# Substitutions in a minibinder against bacterial dihydrofolate reductase

The binder covered a patch of bacterial dihydrofolate reductase made up of one helix and its neighbouring loops. Prolines, leucines and phenylalanines gave this surface a nonpolar character, with a histidine, an arginine and several lysines offering polar partners.

Target sequence: MSIELIWAQDYNGGIGKKGKLPWHIPEDLINFKKITTGHPIIMGRKTWDSLPFKPLPGRSNIVLSSRKINNIEVYNSVDDCLKMVNKKMPPKIFVIGGQSVYESFFQKASVLHLTLVHQKIKNIDTFFPVSLKEIEKKFNKIRTVSISKKATYSRWEPINKNPLS

Starting binder, a helical design of 73 residues: DKKLENFTDDELYYVALFFALQFNDELLDEVEDLFDKADSMSDEEYKKKEKALVMKIKKAIEKEIKGREKEAQ

Folding the sequences together gives this model.
Amino acid sequence: MSIELIWAQDYNGGIGKKGKLPWHIPEDLINFKKITTGHPIIMGRKTWDSLPFKPLPGRSNIVLSSRKINNIEVYNSVDDCLKMVNKKMPPKIFVIGGQSVYESFFQKASVLHLTLVHQKIKNIDTFFPVSLKEIEKKFNKIRTVSISKKATYSRWEPINKNPLS
Amino acid sequence: DKKLENFTDDELYYVALFFALQFNDELLDEVEDLFDKADSMSDEEYKKKEKALVMKIKKAIEKEIKGREKEAQ
Repeated sequence: MSIELIWAQDYNGGIGKKGKLPWHIPEDLINFKKITTGHPIIMGRKTWDSLPFKPLPGRSNIVLSSRKINNIEVYNSVDDCLKMVNKKMPPKIFVIGGQSVYESFFQKASVLHLTLVHQKIKNIDTFFPVSLKEIEKKFNKIRTVSISKKATYSRWEPINKNPLS
Repeated sequence: DKKLENFTDDELYYVALFFALQFNDELLDEVEDLFDKADSMSDEEYKKKEKALVMKIKKAIEKEIKGREKEAQ
């Protein structure tokens, strides 16, 4: 099972402002749908509450929360979440936010899907929990695509610890 | 889940795109087609097509909301 993180950030790691995305980049929404469709998506309660329409179709929506949500799979711990999701043997799972959920899964991640928004945005109050410098120490950028004039998507995989074959 | 009449014009645009791109593959295709053809049309033609597409998306959102109200009964 591949645990994959997907997010968009500005140059300083900003991912949110007052509980909302600080930008509107439709190409990022298209990219997100294409990458995540057919796979489980895991999110925190604040991220779930931020969705204007939910659950997201074509994906098993899973929320980490201490409170139940009607007709939605909810777990109150990462370990319980992974135990139950792994029983279905999905090839991939995607962590879609927010900050604390990204932090909880980062050490388990086998792929990072990072969209870099080409601007600095004032008054960002929520950040991705790991800096680009730290990501570069642990992961190689293996694919980069300009998805619009305002955003670049990149796929990152862990630095190969066993290059010998 | 939120009422549309309480949103600003920018919020309505975002909500419409979010719905189209996440909830409806046909609308996603129409949005992508508009973006792919943007450079081949005038700004006026683009805005006209965009407005028509947003209205189509708005109608689809209204249908979805009505369906959810019925499902919640």

All structures and changes in binding described here were computed, not measured. A script chose the substitutions, and each variant was built from and compared with the parent, the best design up to that point.

## Y14R and F35L

The model's output for Y14R with F35L was greatly improved binding to the target. On binder helix 1, Tyr14 had simply rested against target His24. Arg14 kept that contact and added hydrogen bonds to His24 and the backbone of target Leu21, as its long, donor-rich side chain allows. On helix 2, Leu35 covered target Pro26 and Glu27 as Phe35 had.

Binder Asp10 also gained a hydrogen bond to His24, while binder Glu11 and Val15 lost contact with target Lys20 and Pro52, respectively. The new hydrogen bonds were a plausible source of the gain, but neither substitution was tested alone. Both were carried forward.

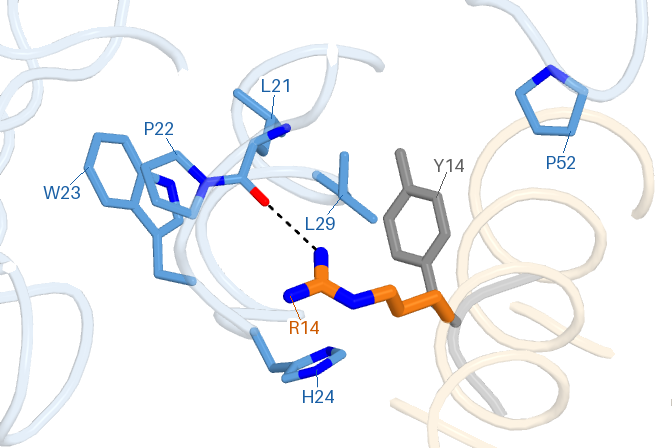
Y14R beside target Leu21, Trp23 and His24, with the old side chain in gray, the new one in orange and target residues in blue. Dashes in these pictures mark polar contacts in a single prediction; the discussion ignores those that don't recur across predictions.

## L35P

The L35P variant was expected to bind far less tightly than the parent. Binder Leu35 had lain against target Pro26 and Glu27, but with proline the binder could not be placed reliably. Proline lacks a backbone amide hydrogen and probably disrupted helix 2. The parent was retained.

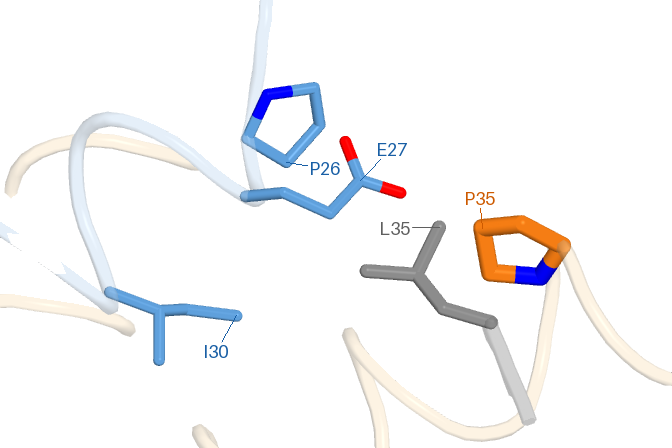
L35P near target Pro26, Glu27 and Ile30.

## Q22V and I61L

Q22V with I61L was computed to be highly unfavorable for binding. In the parent, Gln22 on helix 1 touched target Phe32 and hydrogen-bonded to Arg59 and the Leu29 backbone, while Ile61 on helix 3 met target Phe53. The variant gave no trustworthy bound structure. Valine cannot make glutamine's side-chain hydrogen bonds, a likely cost, although I61L may have contributed. Neither was kept.

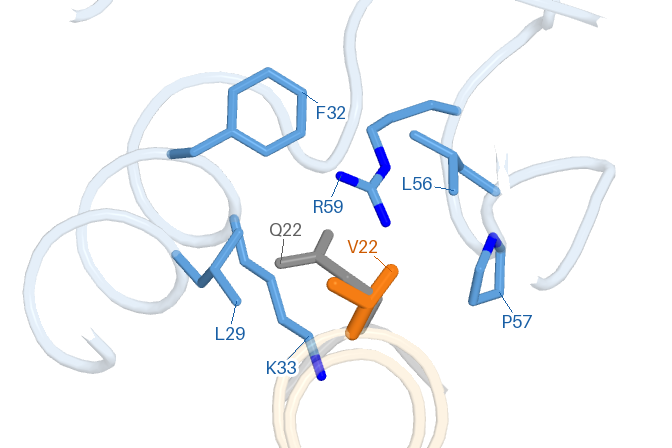
Q22V among target Leu29, Phe32 and Arg59.

## L17V

Variant L17V behaved in the model as a binder roughly equivalent to the parent. Leu17 on binder helix 1 had contacted target Pro26, and Val17 touched both Pro26 and His24. A smaller nonpolar side chain apparently sufficed here without offering an advantage, so the parent stayed.

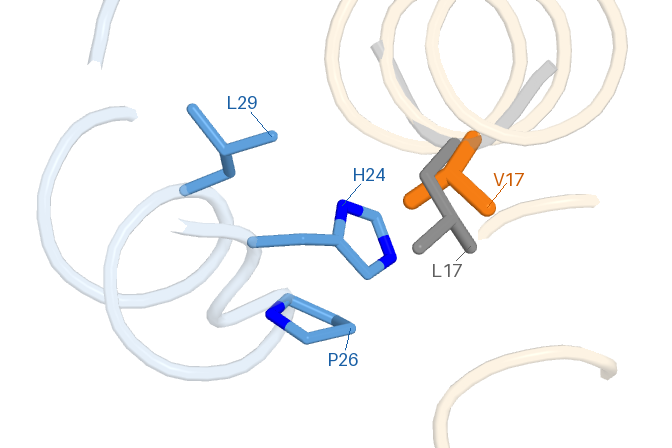
L17V beside target His24, Pro26 and Leu29.

## F23Y and D25N

Against the parent, F23Y with D25N was much weaker in predicted binding. Phe23 on binder helix 1 had nestled among target Phe53, Leu56 and Pro57. Tyr23 hydrogen-bonded to the backbone of Phe53, Lys54 and Pro55 but lost Leu56, and binder Gln22 shifted from target Phe32 to Leu56. On helix 2, Asn25 reduced a salt bridge with target Lys33 to a hydrogen bond.

The added bonds may not have repaid the cost of stripping water from a hydroxyl and losing a charge pair. Both substitutions were dropped.

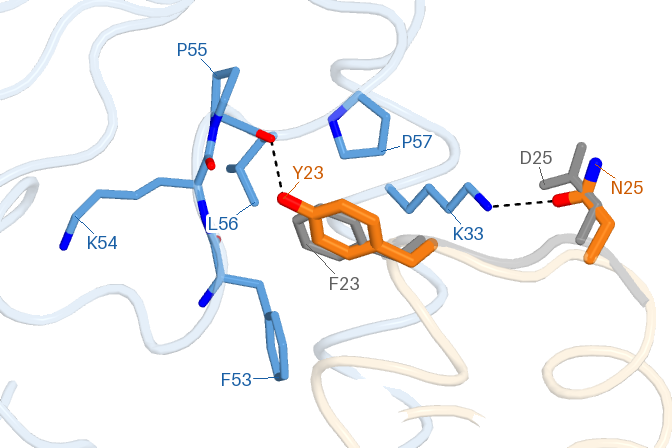
F23Y and D25N with target Lys33 and the loop from Phe53 to Pro57.

## D10R and F23Y

In short, the prediction for D10R with F23Y was much worse. On binder helix 1, Arg10 lost the hydrogen bond that Asp10 had made to target His24 and found no stable partner. Binder Arg14 lost its bond to His24 too. Tyr23 again traded contact with target Leu56 for backbone hydrogen bonds.

This second setback cast suspicion on tyrosine, but the disturbance around His24 was an equally possible cause. The parent was unchanged.

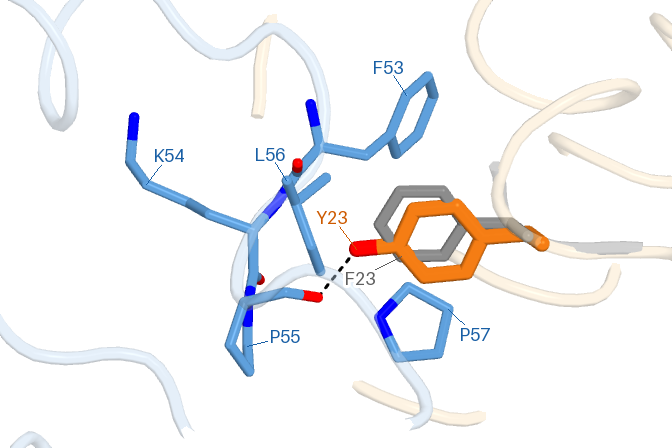
F23Y against the target loop from Phe53 to Pro57.

## L28W and L35A

For L28W with L35A, the model returned severely impaired binding. Both positions lay on binder helix 2. Leu28 had leaned on target Lys33, whereas Trp28 met Ile30, and Ala35 no longer held target Pro26 and Glu27.

Despite a few gains elsewhere, binder Asp10 and Arg14 lost their hydrogen bonds to target His24, and binder Phe18 lost target Leu51. Adding bulk at one point and removing it at another may have changed how the binder sat. The pair was discarded.

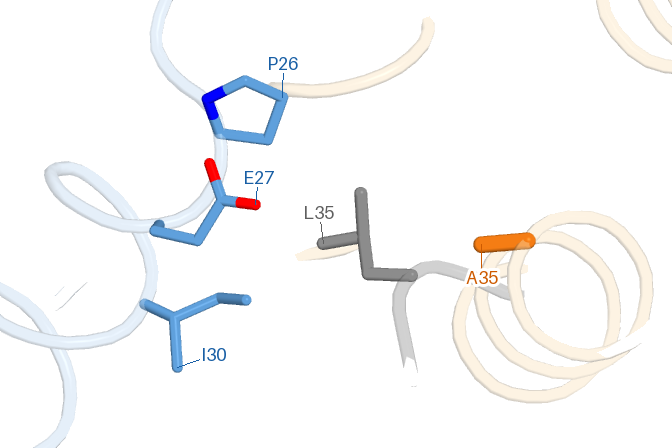
L35A near target Pro26, Glu27 and Ile30.

## F18A and Q22M

The variant with F18A and Q22M was predicted to bind much less tightly than the parent. Phe18 on binder helix 1 had spanned target Leu51, Pro52, Phe53 and Leu56, a surface far too broad for alanine's methyl group. Methionine offered glutamine's reach without the amide that bonded to target Leu29 and Arg59. No dependable binding arrangement emerged, and either loss could have been responsible. Neither substitution went forward.

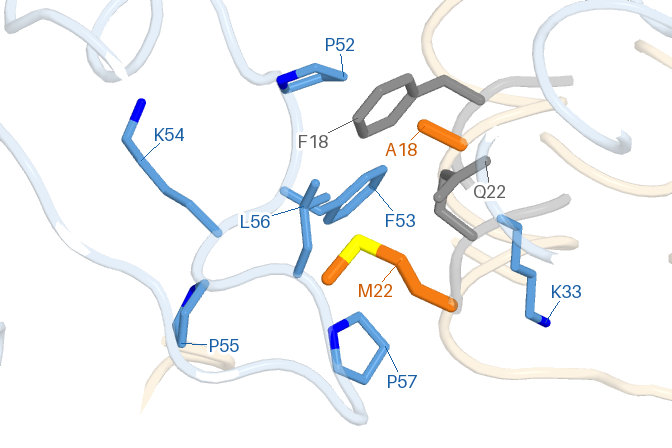
Q22M and F18A with target Lys33, Pro52, Phe53 and Leu56.

## I61V

I61V had essentially no computed effect on binding. Val61 on binder helix 3 still touched target Phe53, suggesting that isoleucine's extra carbon was dispensable. New contacts elsewhere, including a salt bridge from binder Glu11 to target Lys20, brought no evident benefit. The parent kept Ile61.

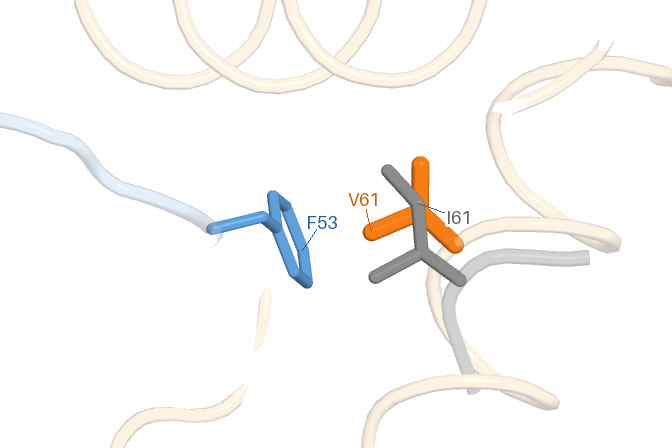
I61V beside target Phe53.

## R14T and L21W

The variant carrying R14T and L21W was modelled as a badly compromised binder. On helix 1, Arg14 had hydrogen-bonded to the target's His24 loop, and the binder's Leu21 had fitted against target Pro26, Leu29 and Ile30. Threonine may have been too short and tryptophan too bulky, but the complex was too uncertain to tell. Both were set aside.

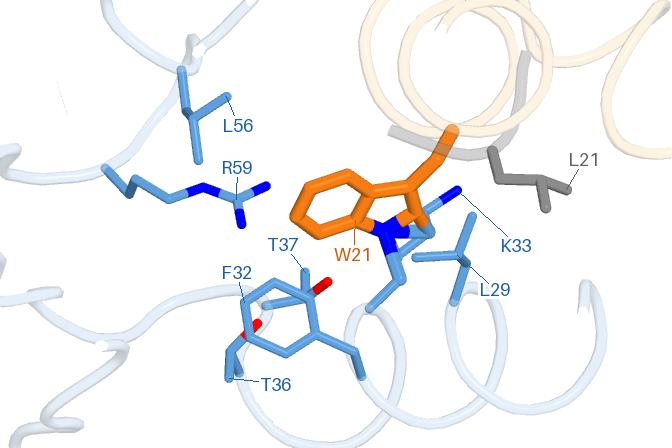
Binder L21W near target Leu29, Phe32, Lys33 and Arg59.

## F18A and F19A

Compared with the parent, F18A with F19A gave far weaker computed binding. Both rings on binder helix 1 had touched target Phe53, and Phe18 also reached Leu51, Pro52 and Leu56. Without them the model found no convincing placement, which suggested that this loop needed substantial nonpolar cover. The share of each ring was unresolved, and the parent stood.

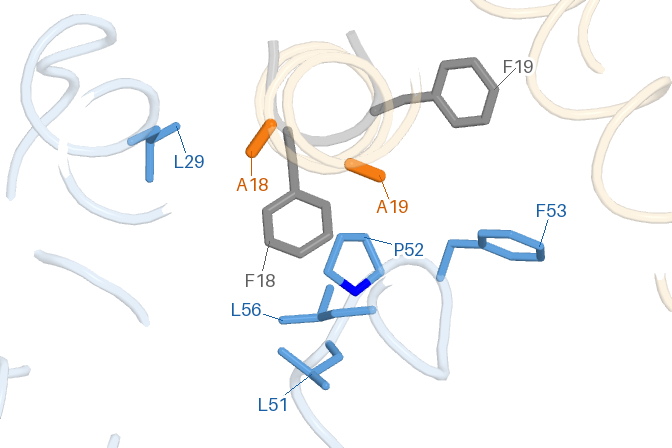
F18A and F19A facing target Leu51, Pro52, Phe53 and Leu56.

## L21I

In a word, the prediction for L21I was better. Ile21 on binder helix 1 retained leucine's contacts with target Pro26, Leu29 and Ile30, and its backbone gained a hydrogen bond to target Lys33. Binder Leu28 additionally reached target Ile30, while binder Gln22 left target Phe32.

Moving the side-chain branch without changing the size may have seated the binder more snugly on the target helix. This variant became the parent.

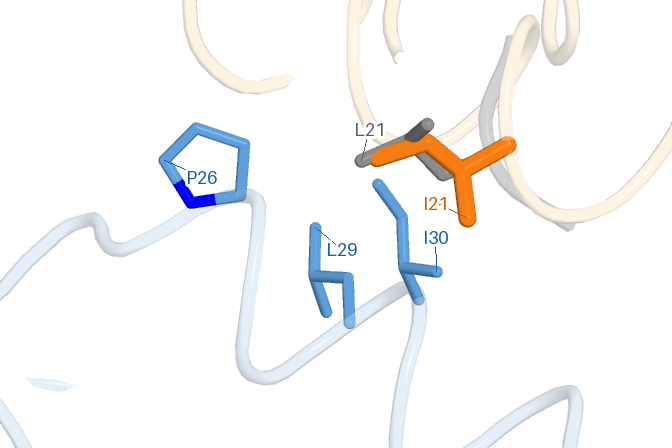
Binder L21I against target Pro26, Leu29 and Ile30.

## Y13G and L28W

The model's output for Y13G with L28W was sharply impaired binding. Tyr13 on binder helix 1 had rested on target His24, a contact that glycine did not maintain. On helix 2, Trp28 touched target Ile30 and Lys34, where Leu28 had touched Ile30 and Lys33.

Glycine may also have loosened its helix, and tryptophan had again given up Lys33, so both were plausible causes. Neither was retained.

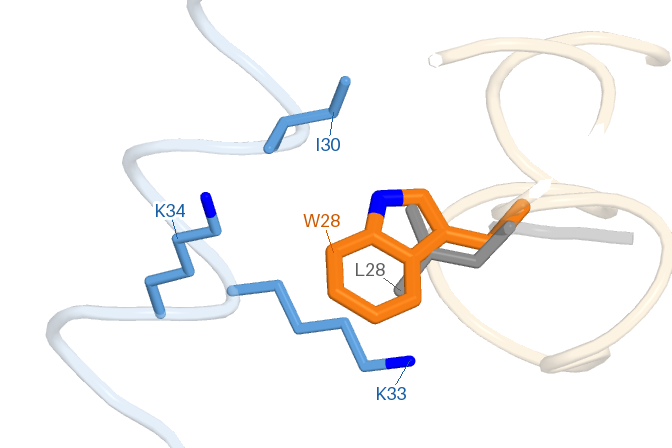
L28W near target Ile30, Lys33 and Lys34.

## I61F

The I61F variant was expected to bind less tightly than the parent. Phe61 on binder helix 3 kept the contact with target Phe53, and binder Glu64 and Ile65 joined it there, but binder Leu35 lost target Pro26. Since the smaller valine had been tolerated, the ring may have nudged the binder out of its preferred position. Ile61 stayed.

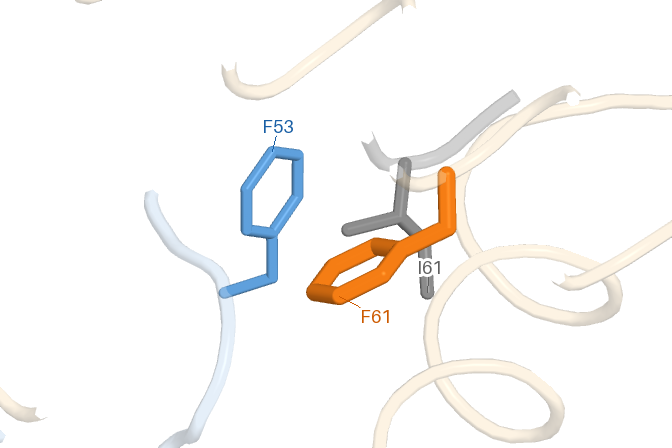
I61F beside target Phe53.

## Y13R and L17F

Y13R with L17F was predicted to be favorable for binding. On binder helix 1, Arg13 lay against target His24 as tyrosine had, and Phe17 covered His24 and Pro26 as leucine had in this parent. The unchanged partners did not explain the gain. An aromatic face might fit those two target rings more fully, but neither substitution was isolated. Both entered the parent.

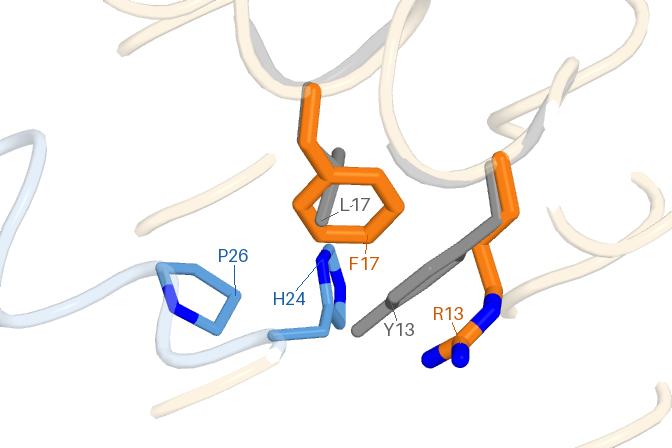
L17F and Y13R beside target His24 and Pro26.

## Q22E and V31K

Relative to the parent, Q22E with V31K was far weaker in modelled binding. Glu22 on binder helix 1 formed a salt bridge with target Arg59 and touched Lys33, but lost the hydrogen bond to the Leu29 backbone. On helix 2, Val31 had only grazed target Ile30, whereas Lys31 met Pro26. Binder Phe17, Phe18 and Phe23 lost target Pro26, Leu29 and Leu56, respectively.

Glutamate cannot donate a hydrogen bond to a backbone carbonyl, and lysine brought charge to a nonpolar patch. Either could have unsettled the interface, and neither was kept.

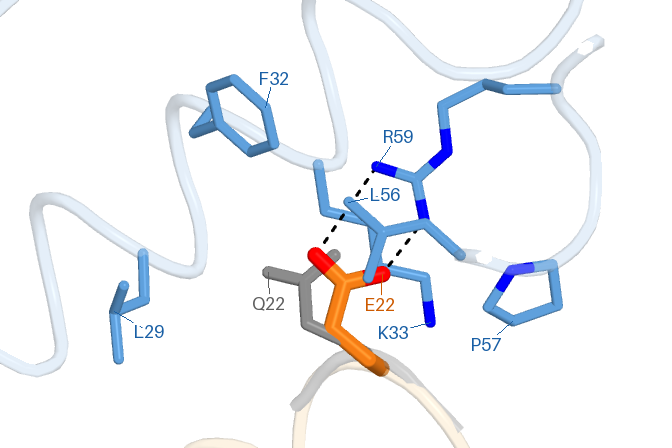
Q22E among target Leu29, Lys33, Leu56 and Arg59.

## The resulting design

The best design carried Y13R, Y14R, L17F, L21I and F35L, and its predicted binding was far better than that of the start. Its interface was modelled with confidence.

Final sequence: DKKLENFTDDELRRVAFFFAIQFNDELLDEVEDLLDKADSMSDEEYKKKEKALVMKIKKAIEKEIKGREKEAQ

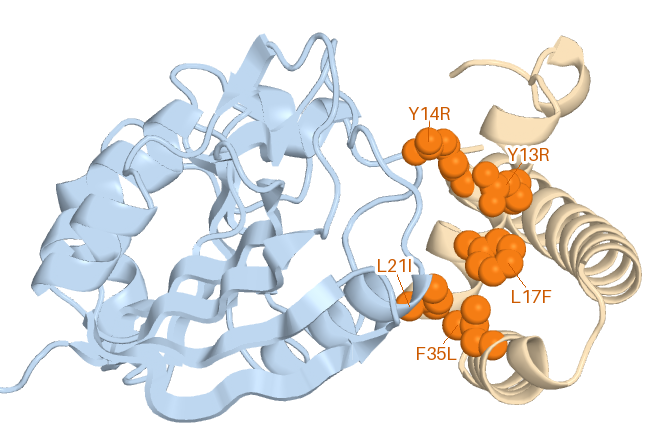
The final complex, with the target in pale blue, the binder in pale orange and side chains that differ from the start as orange spheres.

## What the predictions favored

Binder helix 1 carried most of the interface. The predictions favored keeping Phe18, Phe19 and Phe23 against the target loop around Phe53, and preferred isoleucine to leucine at binder position 21, against target Pro26, Leu29 and Ile30. At binder position 22 they favored glutamine, whose amide could bond to both the target's Leu29 backbone and Arg59. Near target His24, the preferred combination was binder Arg13, Arg14 and Phe17, with Arg14 donating hydrogen bonds to the loop backbone. Apart from Ile21, these preferences rested on paired substitutions.

The other helices did best with medium-sized aliphatic side chains: binder Leu28 on target Ile30 and Lys33, Leu35 on target Pro26 and Glu27, and isoleucine or valine at 61 on target Phe53. Binder Asp25 and Asp39 supplied salt bridges to target Lys33 and Lys149.

The predictions argued directly against proline at binder position 35 and phenylalanine at 61. Less conclusively, they disfavored alanine at 18, tyrosine at 23, tryptophan at 28 and each replacement tried for Gln22. An extra hydrogen bond or salt bridge did not guarantee better predicted binding, and the favored variants kept the nonpolar contacts largely intact.